# Reading a nanobody's interface with HlyU, substitution by substitution

The surface covered by this nanobody lay on the bacterial transcriptional activator HlyU. It centred on a β-strand with backbone groups available for hydrogen bonding, flanked by side chains from neighbouring strands and helices.

Target sequence: MSFLKRLFGGGGGGEAAEPGNAAPAKQVEHKGFTISATPYKADGQYQTCGVVSKEVDGVVKEHKFIRADRFAGLDDAVDISIKKGIQLVDEQGERIFG

Starting nanobody, 125 residues: QVQLQESGGGLVQAGGSLRLSCAASGRTVSSLNVGWYRQAPGKEREFVATIALGGYRDYADSVKGRFTISRDNAKNTVYLQMNSLKPEDTAVYYCAAVPPSDIWSYNRARYYSYWGQGTQVTVSS

The predicted pose of the binder on its target:
């Protein structure tokens, strides 16, 4: 395998997706909030990342977060992203948008 | 201790382009989570774009597809390329930064520790 194949082949790993343009890996509803997991690949691992959203008076409000945690497996990063979104809602409710 | 200095603001016609720069000192931009915010007169400061460690990027819905955030580690600078500018993009633009932390809410200004002085962008019809 040549150096050029690595540079131009694109097969050495996915490019970081732009989370705002891609569907979330998982969504759940919790207490009227939508929690979306959007983990991304960084340095060979998956960074925990997500969005807590709710429509309030016709406007969708969002709290977008990244955590320090990284996981080798995507499923783990997804699970933790969802759990942390739920925790944010349970602790703060709509104040999360303040 | 981090200091941030914005530059590149100015007057531009609608449909035009502008590139803002945020030069950092005291710490490398590769060790910071960086965001751009803007504030129009009489309005609250609002999130525009972010670039985090590892190259993660996101944008406010109002600027997606028009603005691009990037980082040049050699110059210790973060850029905001603004294309297809509209009069409603008129605002003072601020660069903001925070070292990595346990959790960081990049679209909420209160989670940033360091702020620049701002640079004015004015988009005329």
């Amino acid at each position: 395998m040549s150096f050029l194949k690595r540079l131009f082949g694109g097969g050495g790993g996915g490019e970081a997706a732009e989370p705002g343009n891609a569907a979330p890996a998982k969504q759940v509803e919790h207490k009227g909030f939508t929690i979306s997991a959007t983990p991304y690949k960084a340095d060979g691992q998956y960074q925990t990342c997500g969005v807590v959203s709710k429509e309030v008076d016709g406007v969708v409000k969002e709290h977008k977060f990244i955590r320090a945690d990284r996981f080798a497996g995507l499923d783990d990063a997804v699970d933790i992203s969802i759990k942390k979104g739920i925790q944010l809602v349970d602790e703060q409710g709509e104040r999360i948008f303040g | 201790q981090v200091q941030l200095q914005e530059s590149g603001g100015g007057l531009v016609q609608a449909g035009g382009s502008l590139r803002l720069s945020c030069a950092a000192s005291g710490r490398t931009v590769s060790s910071l989570n960086v965001g751009w915010y803007r504030q129009a007169p009489g309005k609250e400061r609002e999130f525009v774009a972010t670039i985090a460690l590892g190259g993660y990027r996101d944008y406010a819905d109002s600027v997606k597809g028009r603005f691009t955030i990037s980082r040049d580690n050699a110059k210790n600078t973060v850029y905001l390329q603004m294309n297809s500018l509209k009069p409603e993009d008129t605002a003072v633009y601020y660069c903001a930064a925070v070292p990595p932390s346990d959790i960081w809410s990049y679209n909420r200004a209160r989670y940033y520790s360091y702020w620049g002085q701002g640079t004015q962008v004015t988009v005329s019809s």

All structures and binding outcomes here were computed, not measured. Numbering runs sequentially along each chain and follows no antibody scheme.

In the starting model, the binder's third variable loop, CDR3, lay along target residues Glu62 to Ala68. Binder Asp102, Trp104 and Tyr106 paired backbone to backbone with target Ala68, Ile66 and Lys64, respectively. Each step altered the template, meaning the best binder so far.

## Step 1: tyrosine 56 to phenylalanine

Binder Tyr56, in CDR2, rested against target Tyr40 and Ile66. In terms of predicted binding, removing its hydroxyl was an improvement over the starting design.

Phe56 kept both contacts, so the ring apparently sufficed. Elsewhere, binder Tyr106 gained packing against target Phe65, and binder Arg110 bonded to the backbone of target Arg95, which may have helped. This variant became the template.

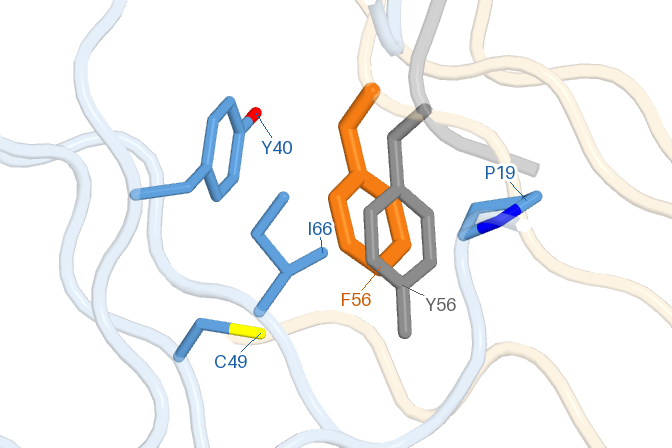
Tyrosine 56 to phenylalanine, with the old side chain gray, the new one orange, and target Pro19, Tyr40, Cys49 and Ile66 blue. The close-ups each come from a single predicted structure, whose polar contacts are dashed; the description keeps to bonds found in a majority of the models.

## Step 2: tyrosine 106 to lysine

Binder Tyr106 paired with the backbone of target Lys64 and lay against Lys64 and Phe65. With lysine there, predicted affinity fell sharply.

The binder could not be placed reliably. Trading a broad ring for a positive charge beside a target lysine plausibly cost packing and added repulsion.

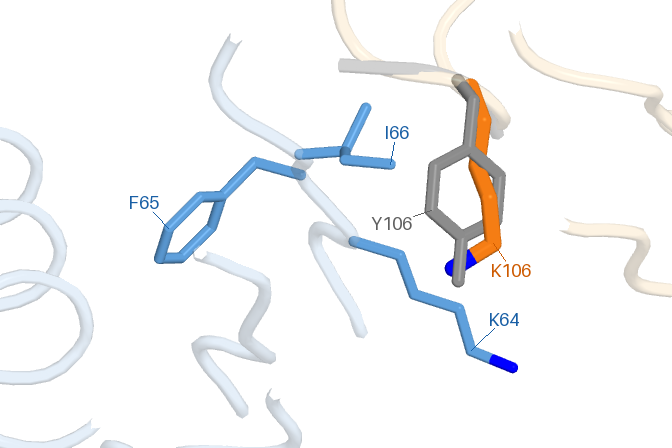
Tyrosine 106 to lysine, overlaid on the template's pose beside target Lys64, Phe65 and Ile66.

## Step 3: tyrosine 106 to serine and arginine 110 to glutamine

Binder Tyr106 covered target Lys64 and Phe65, while binder Arg110 hydrogen-bonded to target Gln92 and the Arg95 backbone. Where both substitutions were made, modelled affinity dropped steeply.

No trustworthy complex emerged. Serine cannot fill a ring's space and glutamine lacks arginine's reach, so either could have been responsible.

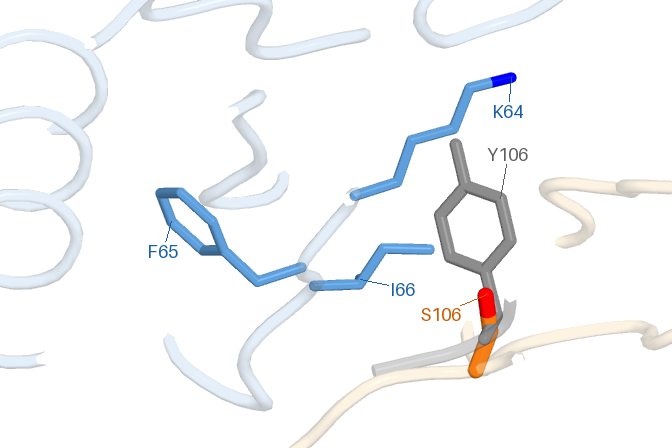
Tyrosine 106 to serine, with target Lys64, Phe65 and Ile66.

## Step 4: arginine 108 to asparagine

Binder Arg108 leaned on target Phe97 and hydrogen-bonded to the backbone of Phe97 and Gly98. For predicted binding, asparagine was a large setback.

The binding geometry became uncertain. A short, neutral side chain probably could not reach the oxygens at the end of the target chain.

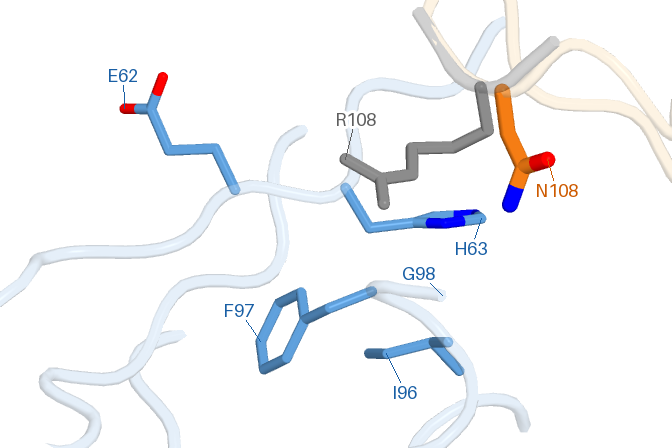
Arginine 108 to asparagine, near target His63, Ile96, Phe97 and Gly98.

## Step 5: phenylalanine 56 to tryptophan

Binder Phe56 sat against target Tyr40 and Ile66. With tryptophan, computed affinity fell far below the template's.

There was no dependable structure to inspect, but a site that accommodated phenylalanine and tyrosine may have lacked room for a double ring.

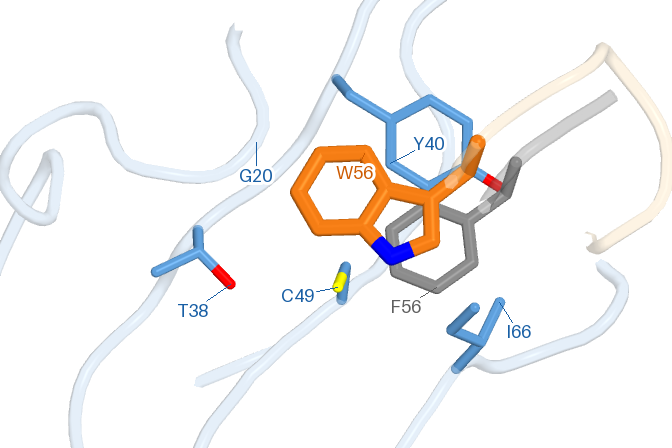
Phenylalanine 56 to tryptophan, near target Tyr40, Cys49 and Ile66.

## Step 6: serine 105 to glutamine

Binder Ser105 nestled against target His63 and hydrogen-bonded to it. Where glutamine replaced it, expected affinity slid a long way.

The model settled on no clear arrangement. Glutamine can also form hydrogen bonds, but its polar end probably extended too far for so close a partner.

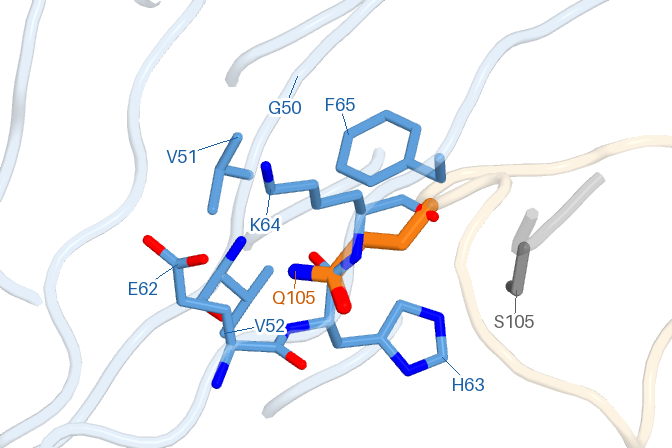
Serine 105 to glutamine, overlaid on the template's pose near target Glu62, His63, Lys64 and Phe65.

## Step 7: serine 101 to alanine and serine 105 to asparagine

Binder Ser101 only grazed target Ala68, whereas binder Ser105 bonded to target His63. In predicted binding, the pair ranked far behind the template.

The interface was unresolved. Crowding at position 105 would fit step 6, although the alanine's effect could not be separated out.

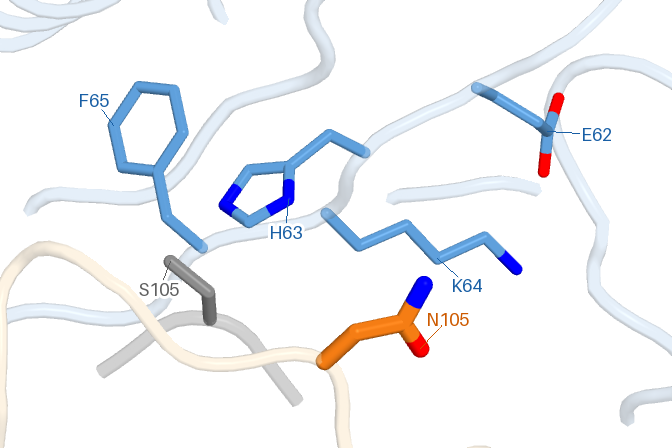
Serine 105 to asparagine, with target Glu62, His63, Lys64 and Phe65.

## Step 8: asparagine 107 to glutamate

Binder Asn107 hydrogen-bonded to the backbone of target Glu62 and Lys64 and packed against that lysine. With glutamate, modelled affinity fell heavily.

New contacts could not be assigned with confidence. Unlike asparagine, a charged glutamate side chain cannot donate a hydrogen bond, and it may also have repelled target Glu62.

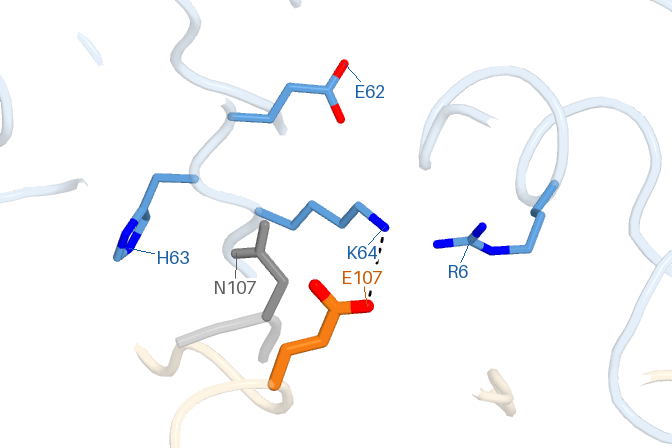
Asparagine 107 to glutamate, with target Arg6, Glu62, His63 and Lys64.

## Step 9: tyrosine 106 to glutamine and asparagine 107 to glutamine

Together, these binder residues held target Glu62, Lys64 and Phe65. Where both became glutamine, predicted affinity plunged.

The binder's position was left in doubt. Losing the ring, pushing the amide one carbon farther out, or both could have disturbed the fit.

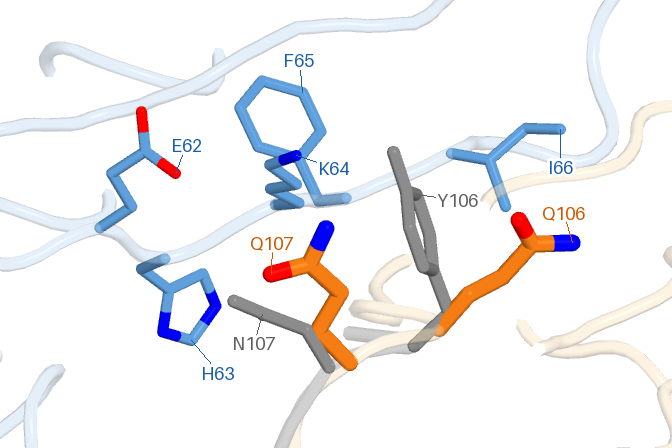
Tyrosine 106 and asparagine 107 to glutamine, overlaid on the template's pose along target Glu62 to Ile66.

## Step 10: phenylalanine 56 to tyrosine and tyrosine 111 to serine

Binder Phe56 contacted target Tyr40 and Ile66, and Tyr111, in CDR3, lay against target His63. In terms of computed binding, the pair was an improvement, and it became the template.

Tyr56 touched target Pro19 and Cys49 as well as Tyr40 and Ile66, while Ser111 had no lasting partner. Binder Ile103 lost target Leu88, and binder Arg110 lost its bonds to target Gln92 and Arg95.

With step 1 reversed, this design differed from the start only by Ser111, yet ranked higher. That pointed to the serine as helpful, though the contacts did not show why.

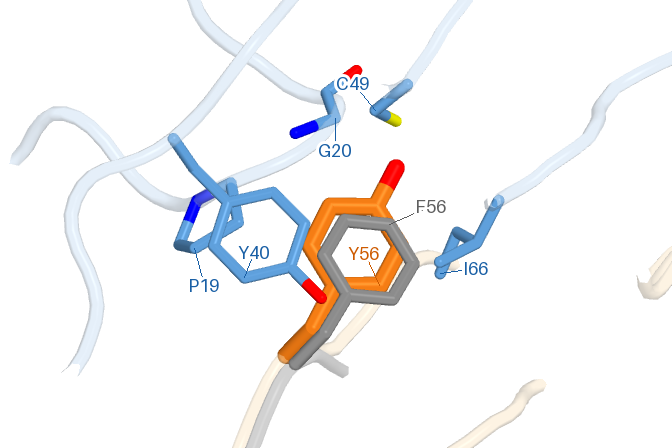
Phenylalanine 56 to tyrosine, near target Pro19, Tyr40, Cys49 and Ile66.

## Step 11: tryptophan 104 to tyrosine

Binder Trp104 paired with the backbone of target Ile66 and packed against that residue. With tyrosine, predicted affinity rose greatly, and the substitution joined the template.

Tyr104 kept the backbone bond without the packing, and binder Ile103 regained target Leu88. The smaller ring may have let the loop settle more comfortably along the strand.

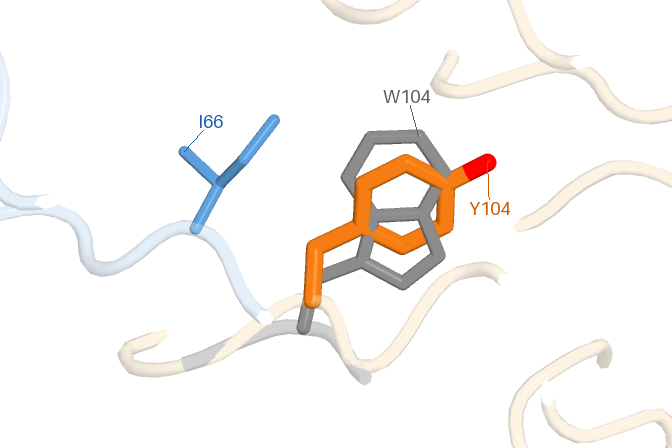
Tryptophan 104 to tyrosine beside target Ile66, with the earlier binder overlaid on the variant's pose.

## Step 12: asparagine 33 to leucine

Binder Asn33, in CDR1, made no persistent contact with the target. Where leucine was introduced, computed affinity dropped substantially.

Leu33 also stayed clear of the target, but binder Leu53 gained a backbone hydrogen bond to target Tyr40, and binder Ile103 lost target Leu88. The effect was probably indirect, through the arrangement of the loops.

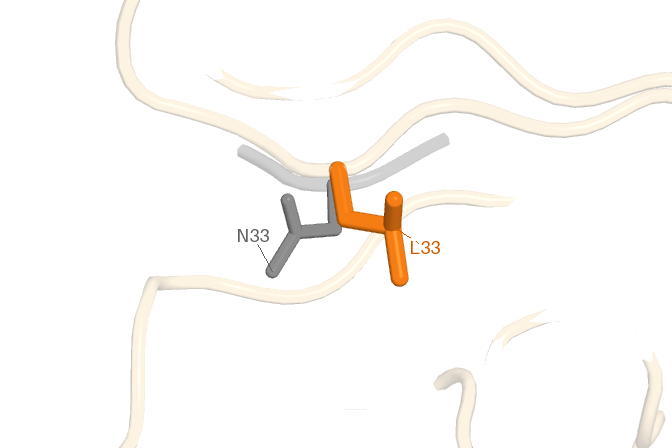
Asparagine 33 to leucine, with no target residue near enough to draw.

## Step 13: serine 101 to tryptophan

Binder Ser101 lightly brushed target Ala68. For modelled binding, tryptophan was a major loss relative to the template.

Trp101 made the same glancing contact, so the added bulk brought no new packing. The contacts left the decline unexplained.

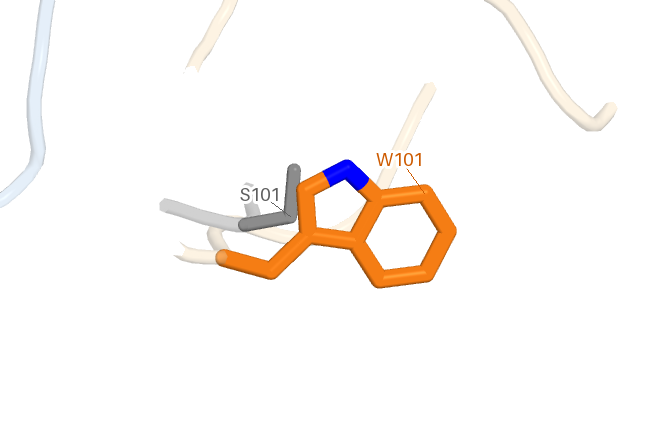
Serine 101 to tryptophan, with no target residue within drawing distance.

## Step 14: serine 105 to proline

Binder Ser105 still touched and hydrogen-bonded to target His63. With proline, expected affinity fell steeply.

No convincing bound structure resulted. Proline lacks the hydroxyl and restricts the backbone, which may have distorted the strand pairing on either side.

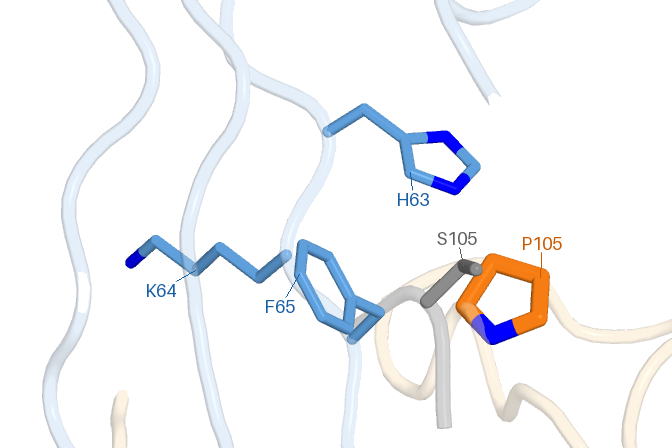
Serine 105 to proline, with target His63, Lys64 and Phe65.

## Step 15: asparagine 107 to glycine

Binder Asn107 bridged the backbone of target Glu62 and Lys64. Where glycine took its place, predicted affinity sank far below the template's.

The complex was too uncertain to interpret. Since glycine adds no charge, the result suggested that the amide itself mattered, though extra flexibility could also have hurt.

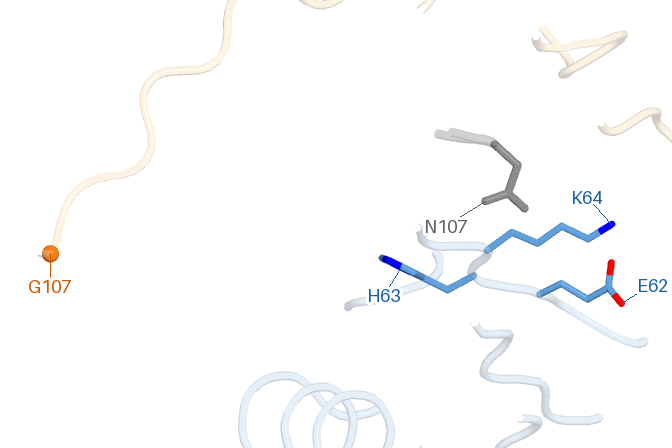
Asparagine 107 to glycine, overlaid on the template's pose beside target Glu62, His63 and Lys64.

## Step 16: arginine 57 to lysine and tyrosine 106 to tryptophan

Binder Arg57, in CDR2, had no regular target partner. Binder Tyr106 paired with the backbone of target Lys64 and covered Lys64, Phe65 and Ile66. In predicted binding, the two substitutions were a large move backward.

Lys57 skimmed target Glu18, and Trp106 kept the packing but lost the backbone bond. Binder Arg110 regained the target Arg95 backbone, and the binder's own Lys64 no longer sat near the like-charged target Lys64. The broken pairing may have outweighed these changes, but neither substitution was tested alone.

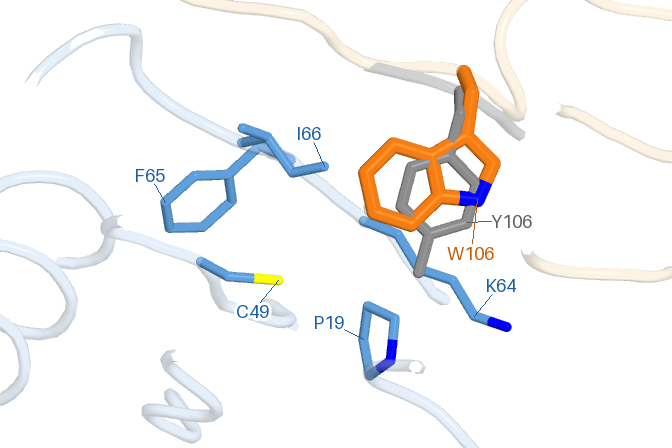
Tyrosine 106 to tryptophan, with target Pro19, Cys49, Lys64, Phe65 and Ile66.

## Step 17: arginine 57 to threonine and tyrosine 106 to tryptophan

In the template, binder Arg57 lacked a steady contact and binder Tyr106 spanned target Lys64 to Ile66. With this pair, computed affinity fell sharply.

No reliable placement was found. Tryptophan, shared with step 16, was the natural suspect, but both variants also removed Arg57.

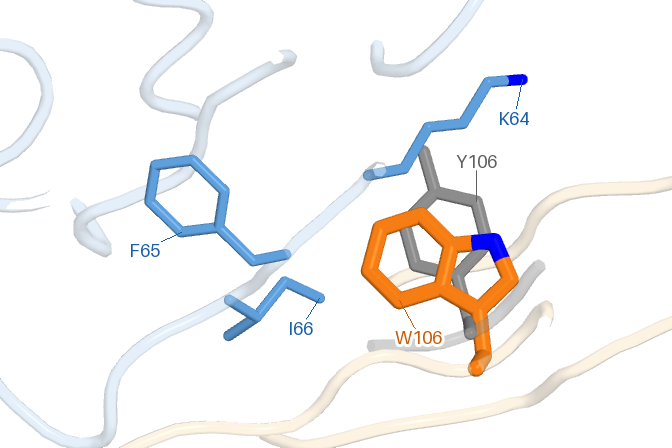
Tyrosine 106 to tryptophan, with target Lys64, Phe65 and Ile66.

## Step 18: asparagine 107 to glutamate

In the current template, as in step 8, binder Asn107 bonded to the backbone of target Glu62 and Lys64. Where glutamate was substituted, modelled affinity dropped a long way.

Glu107 scarcely reached target Lys64. Binder Tyr106 lost its backbone bond to that lysine and its packing on target Phe65. Binder Asp102 traded its pairing with target Ala68 for a bond to target Arg67, and binder Leu53 gained one to target Tyr40. Asparagine therefore seemed to help hold the wider loop in position.

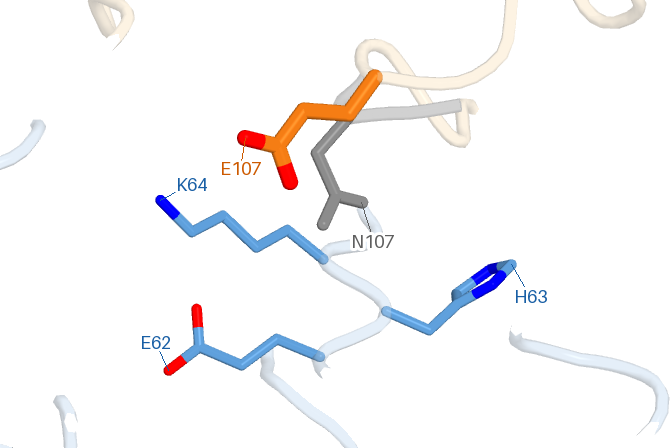
Asparagine 107 to glutamate, with target Glu62, His63 and Lys64.

## The final design and what HlyU asked of it

The best design came from step 11 and carried tryptophan 104 to tyrosine and tyrosine 111 to serine. Its predicted binding was far better than the start's, and its interface was modelled with confidence.

Final sequence: QVQLQESGGGLVQAGGSLRLSCAASGRTVSSLNVGWYRQAPGKEREFVATIALGGYRDYADSVKGRFTISRDNAKNTVYLQMNSLKPEDTAVYYCAAVPPSDIYSYNRARSYSYWGQGTQVTVSS

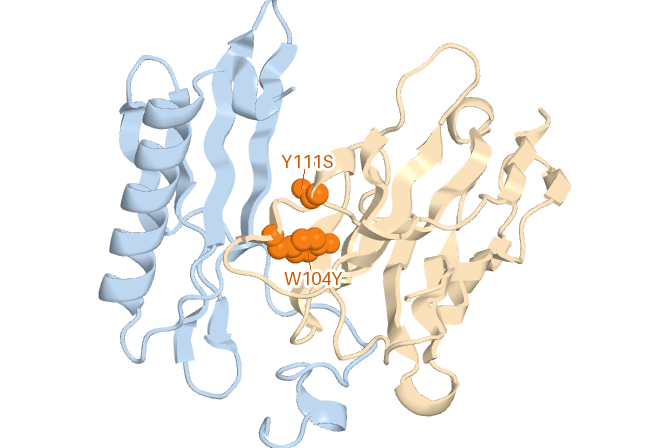
The final complex, with the target pale blue, the binder pale orange, and the substituted Tyr104 and Ser111 side chains as orange spheres.

The predictions favored a CDR3 paired with the target strand through the backbones of Asp102, Tyr104 and Tyr106. They preferred tyrosine to tryptophan at 104, a small hydroxyl at 105 against target His63, tyrosine at 106 across target Lys64 to Ile66, and a short amide at 107 facing the target backbone. At 108 they favored arginine, which in the final model reached target His63, Ile96 and Gly98, and at 111 serine over tyrosine.

Beside this core, a single aromatic ring at binder position 56 suited target Tyr40, Cys49 and Ile66. Binder Ile103 packed against target Phe65 and Leu88, and binder Asp58 formed a salt bridge with target Lys64, although neither position was varied.

The predictions disfavored tryptophan at 56 or 101, a longer side chain or proline at 105, lysine at 106, glutamate or glycine at 107, and leucine at 33, even though that residue lay off the interface. Overall, they favored side chains that preserved the backbone pairing over those that simply added bulk.